The target is barstar (barnase inhibitor) from Actinomycetes.

Target sequence: MIDLQVRTELGDTVARGDRGFDWTQEFIDLDRSVYPLLSGVCAYLDTVFNQRQVPMLLEELDRLPEGRVLSEASRGEIRRLCSMVSERSHCYLWFVGD

Starting antibody Fv, numbered sequentially along each chain: VH: QVQLVQSGAEVKKPGSSVKVSCKASGGTVRNSLISWVRQAPGQGLEWMGWILPIRGTINYAQKFQGRVIITADESSNTAYMELNSLKSEDTAVYYCAKALGVTVFAGGEIITGPFAIWGQGTMVTVSS VL: DIVLTQTPLSLPVSLGDQASISCRSSQSLLLPAVGNRLHWYLQKPGQSPKLLIYKASNRESGVPDRFSGSGSGTDFTLKISRVEAEDLGVYFCSQDLTASSITFGAGTKLELK

Here is the predicted structure of the unmutated complex.
Amino acid sequence: MIDLQVRTELGDTVARGDRGFDWTQEFIDLDRSVYPLLSGVCAYLDTVFNQRQVPMLLEELDRLPEGRVLSEASRGEIRRLCSMVSERSHCYLWFVGD
Amino acid sequence: QVQLVQSGAEVKKPGSSVKVSCKASGGTVRNSLISWVRQAPGQGLEWMGWILPIRGTINYAQKFQGRVIITADESSNTAYMELNSLKSEDTAVYYCAKALGVTVFAGGEIITGPFAIWGQGTMVTVSS
Amino acid sequence: DIVLTQTPLSLPVSLGDQASISCRSSQSLLLPAVGNRLHWYLQKPGQSPKLLIYKASNRESGVPDRFSGSGSGTDFTLKISRVEAEDLGVYFCSQDLTASSITFGAGTKLELK
Repeated sequence: MIDLQVRTELGDTVARGDRGFDWTQEFIDLDRSVYPLLSGVCAYLDTVFNQRQVPMLLEELDRLPEGRVLSEASRGEIRRLCSMVSERSHCYLWFVGD
Repeated sequence: QVQLVQSGAEVKKPGSSVKVSCKASGGTVRNSLISWVRQAPGQGLEWMGWILPIRGTINYAQKFQGRVIITADESSNTAYMELNSLKSEDTAVYYCAKALGVTVFAGGEIITGPFAIWGQGTMVTVSS
Repeated sequence: DIVLTQTPLSLPVSLGDQASISCRSSQSLLLPAVGNRLHWYLQKPGQSPKLLIYKASNRESGVPDRFSGSGSGTDFTLKISRVEAEDLGVYFCSQDLTASSITFGAGTKLELK
């Protein structure tokens, strides 16, 4: 299970996703050369993206095969939190593992 | 909960090598950041290095670079630390520890987090 | 390498006393996104170290609320509101500002008068 959070520079959580998503085999099998950002996310570590990386992450999300890897609900949550990071300086998107 | 069990005490001669094992249960070595920390008698704690097998990443403290080798064996769920060219100053208790809250940034930079789970320690005595 | 200076090195107490231990870092331990990279451990006689406080002020699960951590940047403090016998031992601060250089303070021995 991977949870989503937006955190400040000091590590304070200012937003959360309403649901986590599973680190499925389809997600694990993402090609690193095609999905360099998403493929770095795993259930056993925390993975952090800054404001500059959000556009690239959204492009990868948009390239995912329809109906595979991530549910539409999970994609919506990622996009919502990415929007918050894009609009606020000194905020970071966290994929919280373990 | 993850538990870490280390191999038994060893007595070594100067110039030889020691290899200490750290077997995990309740979790896997592959998915863990396993760090090695030593403590000479009556002294403080000294970090030696860590391994993060799922990312294929290893890091050694500069003091031990070239003398320490840290490995992991997924089939036995065991991490190892080998220290070569032993000196009397290497006499210490050697601990393995698992970090919690390991954080990876998209550029590949890693923050280990604190060491939350510790093995029982392995006494290594280096004497002539 | 980042130097962590603990004071005092020895802290004699009576049970029920308040205890305060300082850790000063040679450089700021505050990082963007991940906060203060300062952690506290207790090592009781004959035992492995045990994590008490992480990221300056967060108590690890199972740690009594008489333990509190504070501080930011370079100056950090661990307080015990009422010392109990099980609290005796050596307290270490530690930093993980960079993954390639993890260091510990020299320790503070909390012991009975």

Every structure and outcome here comes from computation, and none has been measured.

The first mutant is heavy-chain R55Y+V102Y, and predicted affinity decreases sharply from the starting design. Both original side chains lie against target L45, and V102 also makes a backbone hydrogen bond with target D46. With the tyrosines, the antibody can no longer be placed reliably. Two aromatic rings may crowd this patch, though either mutation could be responsible.

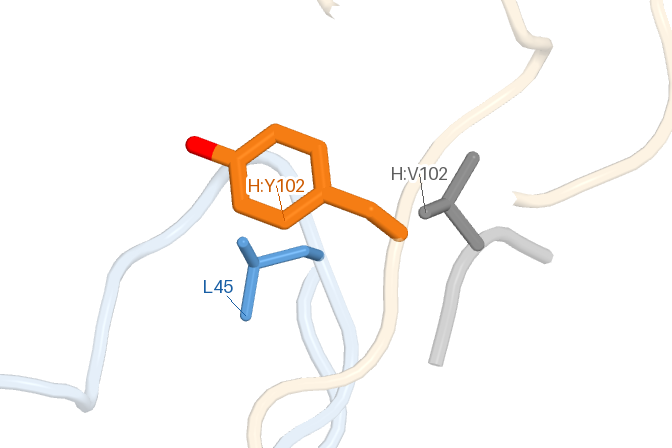
Heavy-chain V102Y beside target L45, with the old side chain gray, the new one orange and the target blue. Dashes in these pictures mark polar contacts in a single prediction; some don't hold up in repeat predictions, and the text doesn't count them.

Heavy-chain F105E+A106R also brings a large decrease in predicted affinity. Originally, F105 rests on target V48, while A106 bonds to the V48 backbone and touches target F49. The mutant has no dependable bound structure, plausibly because two charged side chains are hard to accommodate against nonpolar residues.

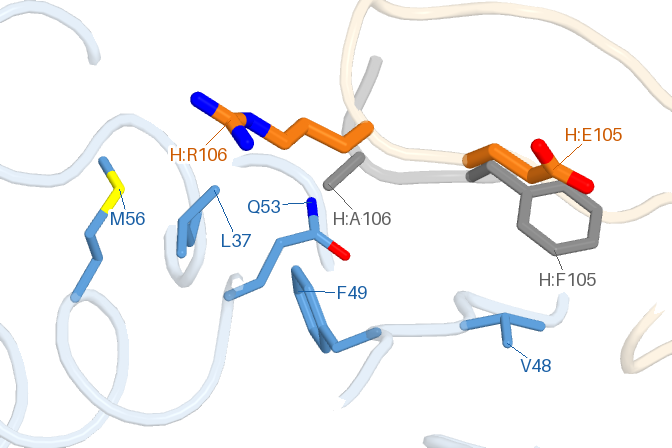
Heavy-chain F105E+A106R with target L37, V48, F49, Q53 and M56.

With heavy-chain T103K+F105W, predicted affinity decreases. The lysine keeps the threonine's contacts with target D46 and W94, and the tryptophan reaches target Y92 as well as V48. The backbone of heavy-chain A106 even gains a hydrogen bond to target Q53. These contacts do not explain the loss, so added contact alone is no proof of improvement.

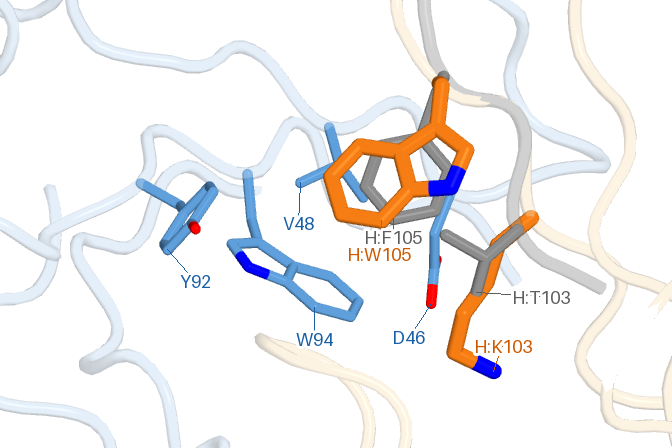
Heavy-chain T103K+F105W with target D46, V48, Y92 and W94.

Next comes heavy-chain L33A+F105L, for which predicted affinity increases. Position 33 has no lasting target contact before or after, and the leucine at 105 only grazes target V48. Nearby, heavy-chain A106 trades contact with target F49 for N50 and gains a backbone hydrogen bond to Q53. The smaller side chains may let the loop settle differently, but their effects cannot be separated. This mutant becomes the running best, and both mutations carry forward.

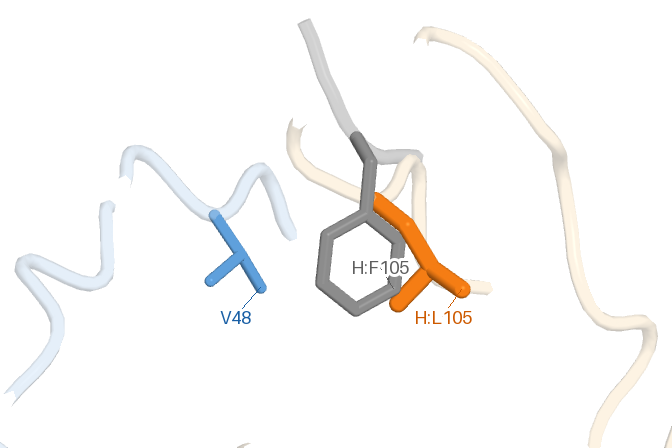
Heavy-chain F105L beside target V48.

Adding heavy-chain T103H + light-chain V34A to the running best decreases predicted affinity steeply. Both original residues touch target W94, and T103 also meets target D46. The mutant yields no trustworthy binding arrangement. Enlarging one neighbor of the tryptophan while shrinking another may spoil the fit around its ring.

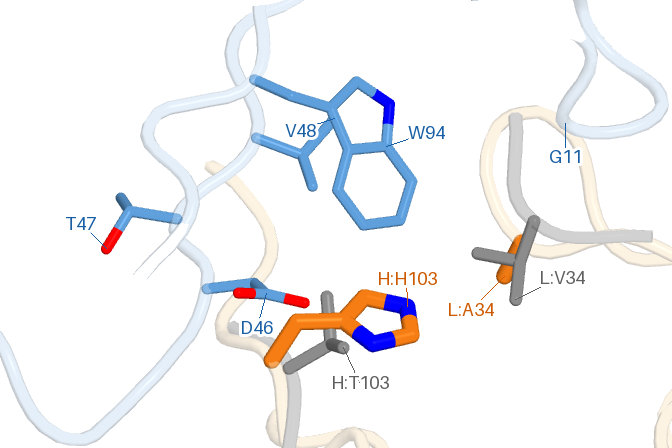
Heavy-chain T103H + light-chain V34A with target G11, D46, T47, V48 and W94.

For heavy-chain A106V + light-chain V34G, predicted affinity again decreases greatly. In the running best, A106 hydrogen-bonds through its backbone to target V48 and Q53, and V34 leans on target W94. Valine adds bulk beside those bonds, while glycine removes a nonpolar side chain. Either could matter, and the modelled complex is too uncertain to say.

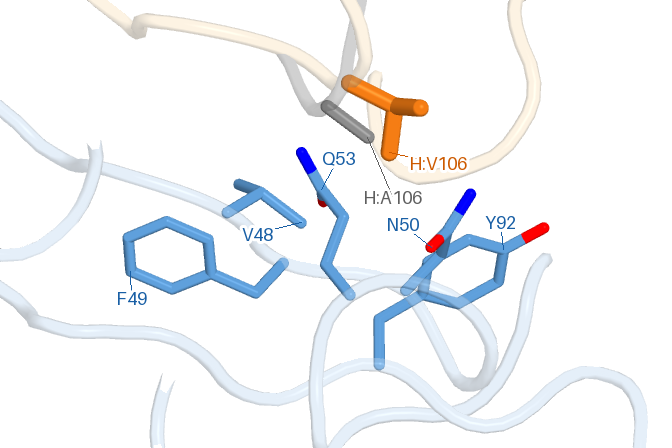
Heavy-chain A106V with target V48, F49, N50, Q53 and Y92.

Heavy-chain A106V is then tried alone, and predicted affinity decreases sharply. The valine touches target N50 and Q53, but the backbone hydrogen bonds to V48 and Q53 are gone, as is a bond from heavy-chain R55 to the backbone of target G40. A side chain that branches so near the main chain probably holds the loop too far away to pair with the target's strand.

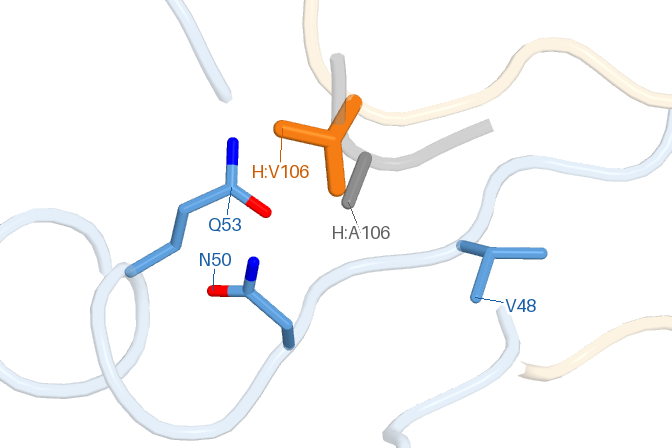
Heavy-chain A106V with target V48, N50 and Q53.

Light-chain V34I produces a large decrease in predicted affinity. Isoleucine still contacts target W94, yet heavy-chain A106 loses its backbone bond with target V48 and its contact with N50. One extra carbon appears to shift the fit enough to disturb the other antibody chain, which shows why even conservative mutations need checking across the whole interface.

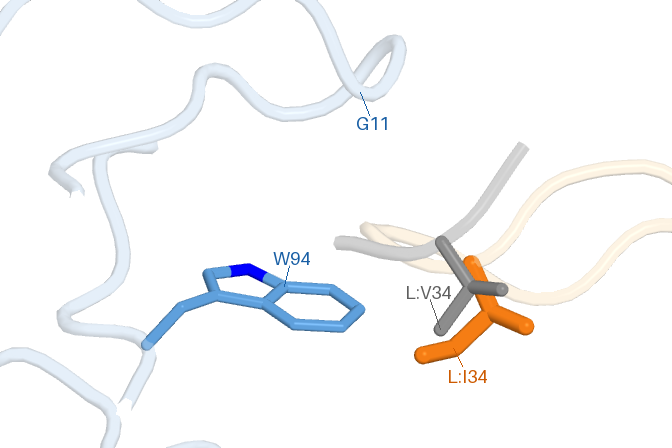
Light-chain V34I beside target G11 and W94.

With light-chain L30W+A33V, predicted affinity is essentially unchanged. Tryptophan takes over the leucine's contact with target L10. Valine keeps the alanine's backbone bond with target E9 and its contact with Y92, and adds V48 and W94. Meanwhile, light-chain V34 loses target W94, and light-chain K55 no longer sits near the like charge of target R7. Gains and losses may cancel, and neither mutation is kept.

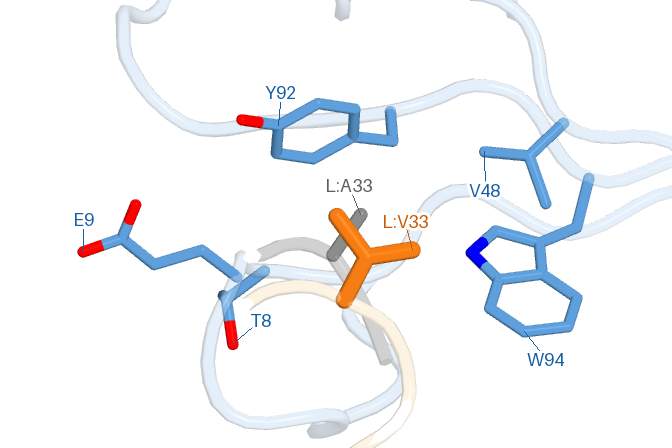
Light-chain A33V with target T8, E9, V48, Y92 and W94.

Light-chain A33K decreases predicted affinity by a wide margin. The backbone bond with target E9 and the contact with Y92 survive, but light-chain L30 comes away from target L10. Separating light-chain K55 from target R7 evidently does not compensate. The long, charged lysine gains no new partner and may displace its own loop.

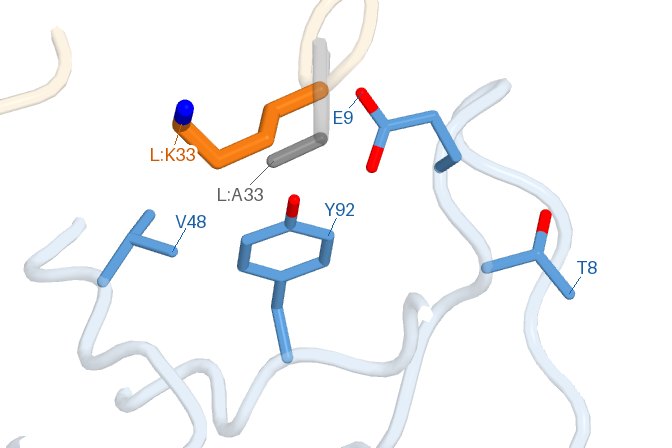
Light-chain A33K with target T8, E9, V48 and Y92.

For heavy-chain R55T, predicted affinity decreases. In the running best, the arginine lies along target L45 and hydrogen-bonds to the backbone of G40. Threonine loses that bond and hardly reaches L45, suggesting that it is too short for either role.

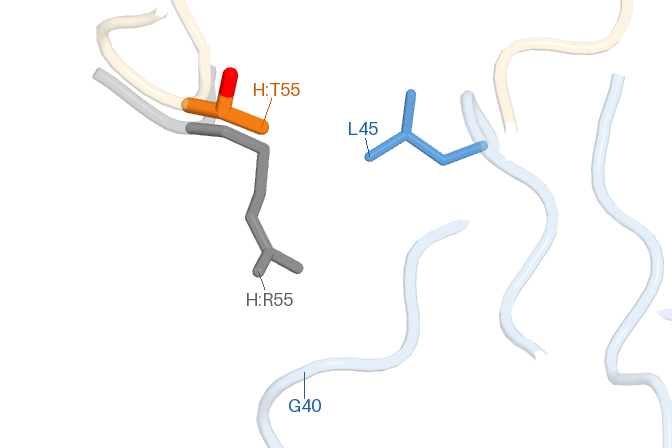
Heavy-chain R55T beside target G40 and L45.

Light-chain P32S increases predicted affinity. Proline simply rests against target E9, whereas serine forms hydrogen bonds to both E9 and Y92. Serine offers a hydroxyl and a backbone NH, both absent from proline, and these likely suit a spot bordered by a carboxylate and a tyrosine hydroxyl. P32S joins the running best.

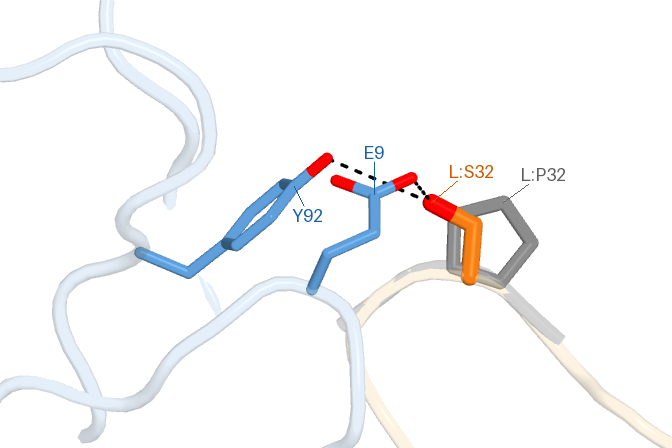
Light-chain P32S beside target E9 and Y92.

With heavy-chain I34F + light-chain A99G, predicted affinity increases again. Neither position touches the target consistently, before or after. Elsewhere, heavy-chain I54 moves from target W23 to Y44, and heavy-chain A106 regains target F49. The benefit is presumably indirect, through the positioning of the loops, and cannot be assigned to either mutation alone. Both enter the running best.

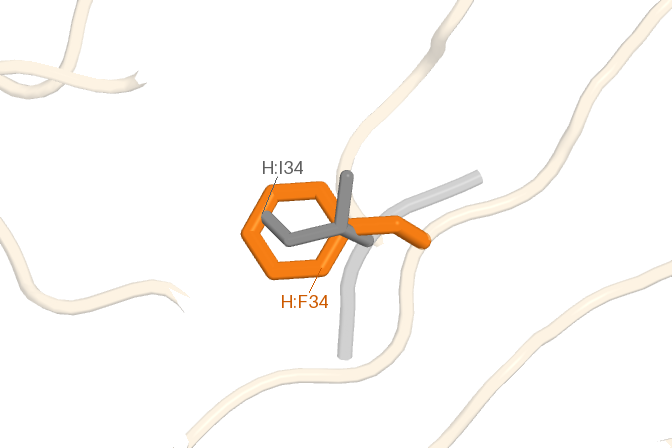
Heavy-chain I34F, with no target residue near enough to be drawn.

The mutant heavy-chain V102L + light-chain A33M shows a steep decrease in predicted affinity. Both positions keep their backbone bonds and contacts, and new contacts appear elsewhere with target W23, L45 and E9. However, heavy-chain L52 loses target L45, and light-chain L30 loses target L10. The longer side chains may push these neighbors out of place.

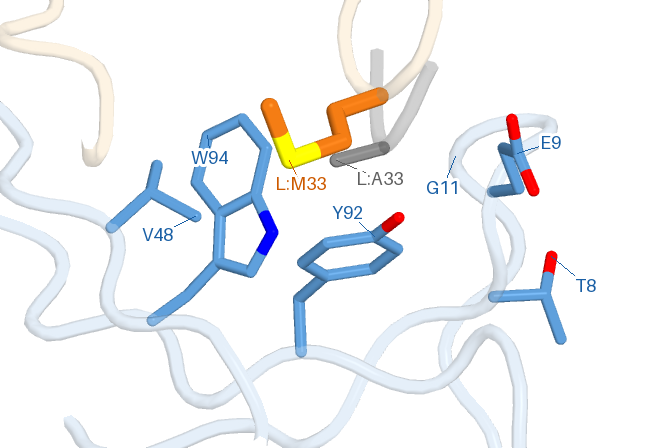
Light-chain A33M with target T8, E9, G11, V48, Y92 and W94.

Heavy-chain L105S + light-chain A33I decreases predicted affinity greatly. Serine, like leucine, only brushes target V48. Isoleucine keeps the alanine's interactions and adds V48, and light-chain S32 gains packing against target E9, but light-chain L30 again loses target L10. That loss accompanies lysine, methionine and isoleucine at light-chain position 33, which suggests limited room there, although L105S may also contribute here.

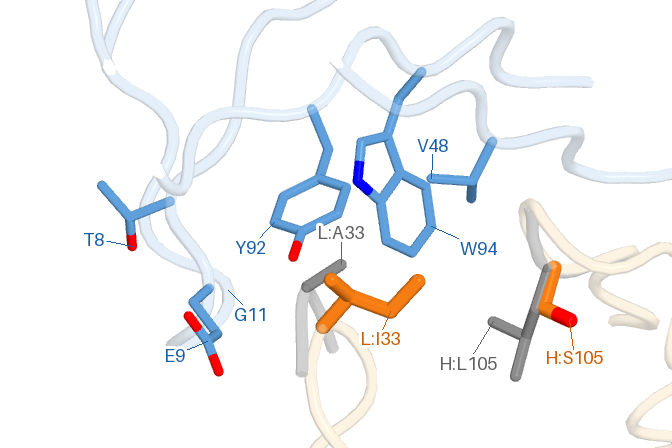
Heavy-chain L105S + light-chain A33I with target T8, E9, G11, V48, Y92 and W94.

With heavy-chain L52E, predicted affinity decreases sharply. The original leucine makes a nonpolar contact with target L45, and the mutant cannot be placed on the target with confidence. Glutamate would probably have to shed water there without finding a compensating charge.

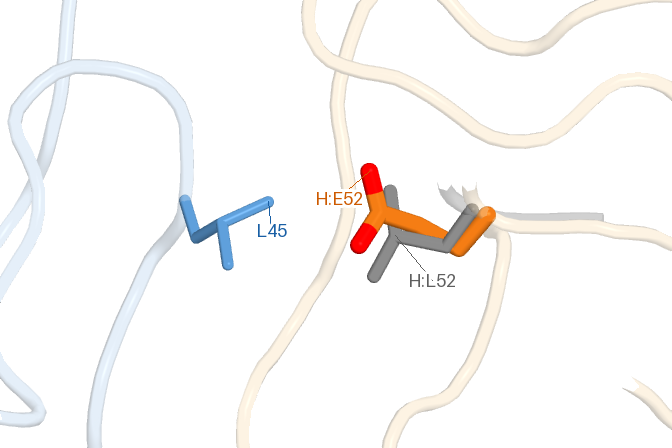
Heavy-chain L52E laid onto the earlier design's pose, beside target L45.

The best design overall carries heavy-chain L33A+I34F+F105L and light-chain P32S+A99G, and its predicted affinity is far higher than that of the starting design.

Final sequence: VH: QVQLVQSGAEVKKPGSSVKVSCKASGGTVRNSAFSWVRQAPGQGLEWMGWILPIRGTINYAQKFQGRVIITADESSNTAYMELNSLKSEDTAVYYCAKALGVTVLAGGEIITGPFAIWGQGTMVTVSS VL: DIVLTQTPLSLPVSLGDQASISCRSSQSLLLSAVGNRLHWYLQKPGQSPKLLIYKASNRESGVPDRFSGSGSGTDFTLKISRVEAEDLGVYFCSQDLTGSSITFGAGTKLELK

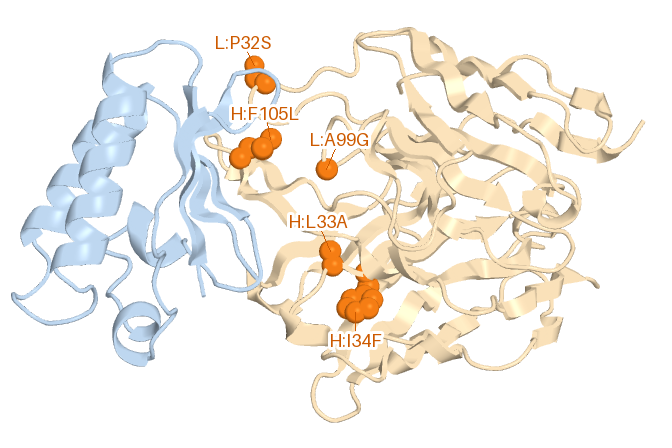
The whole final complex, with the target pale blue, the antibody pale orange and the side chains that differ from the start as orange spheres.

The predictions favor a binder that pairs its backbone with the target's. Heavy-chain V102, V104 and A106 bond along the strand containing target D46 and V48, while light-chain A33 bonds to target E9. Small side chains suit two of these positions: alanine at heavy-chain 106, and alanine at light-chain 33, where valine is tolerated at least alongside L30W.

Around those bonds, the predictions favor closely fitted, largely nonpolar contact. Heavy-chain L52, V102 and the long R55 surround target L45, and heavy-chain N31 and I54 meet target Y44. Heavy-chain T103 and light-chain V34 flank target W94, and light-chain L30 covers target L10. Beside target E9, a small hydrogen-bonding serine at light-chain 32 does better than proline. Positions with little or no target contact are also worth varying.

The changes to avoid, by these predictions, are branching at heavy-chain 106, an acid at heavy-chain 52, a short side chain at heavy-chain 55, residues larger than valine at light-chain 33, and isoleucine at light-chain 34. Shrinking light-chain V34, enlarging heavy-chain V102 or T103, and placing charges at heavy-chain 105 and 106 also look unfavorable, though that evidence comes only from paired mutations.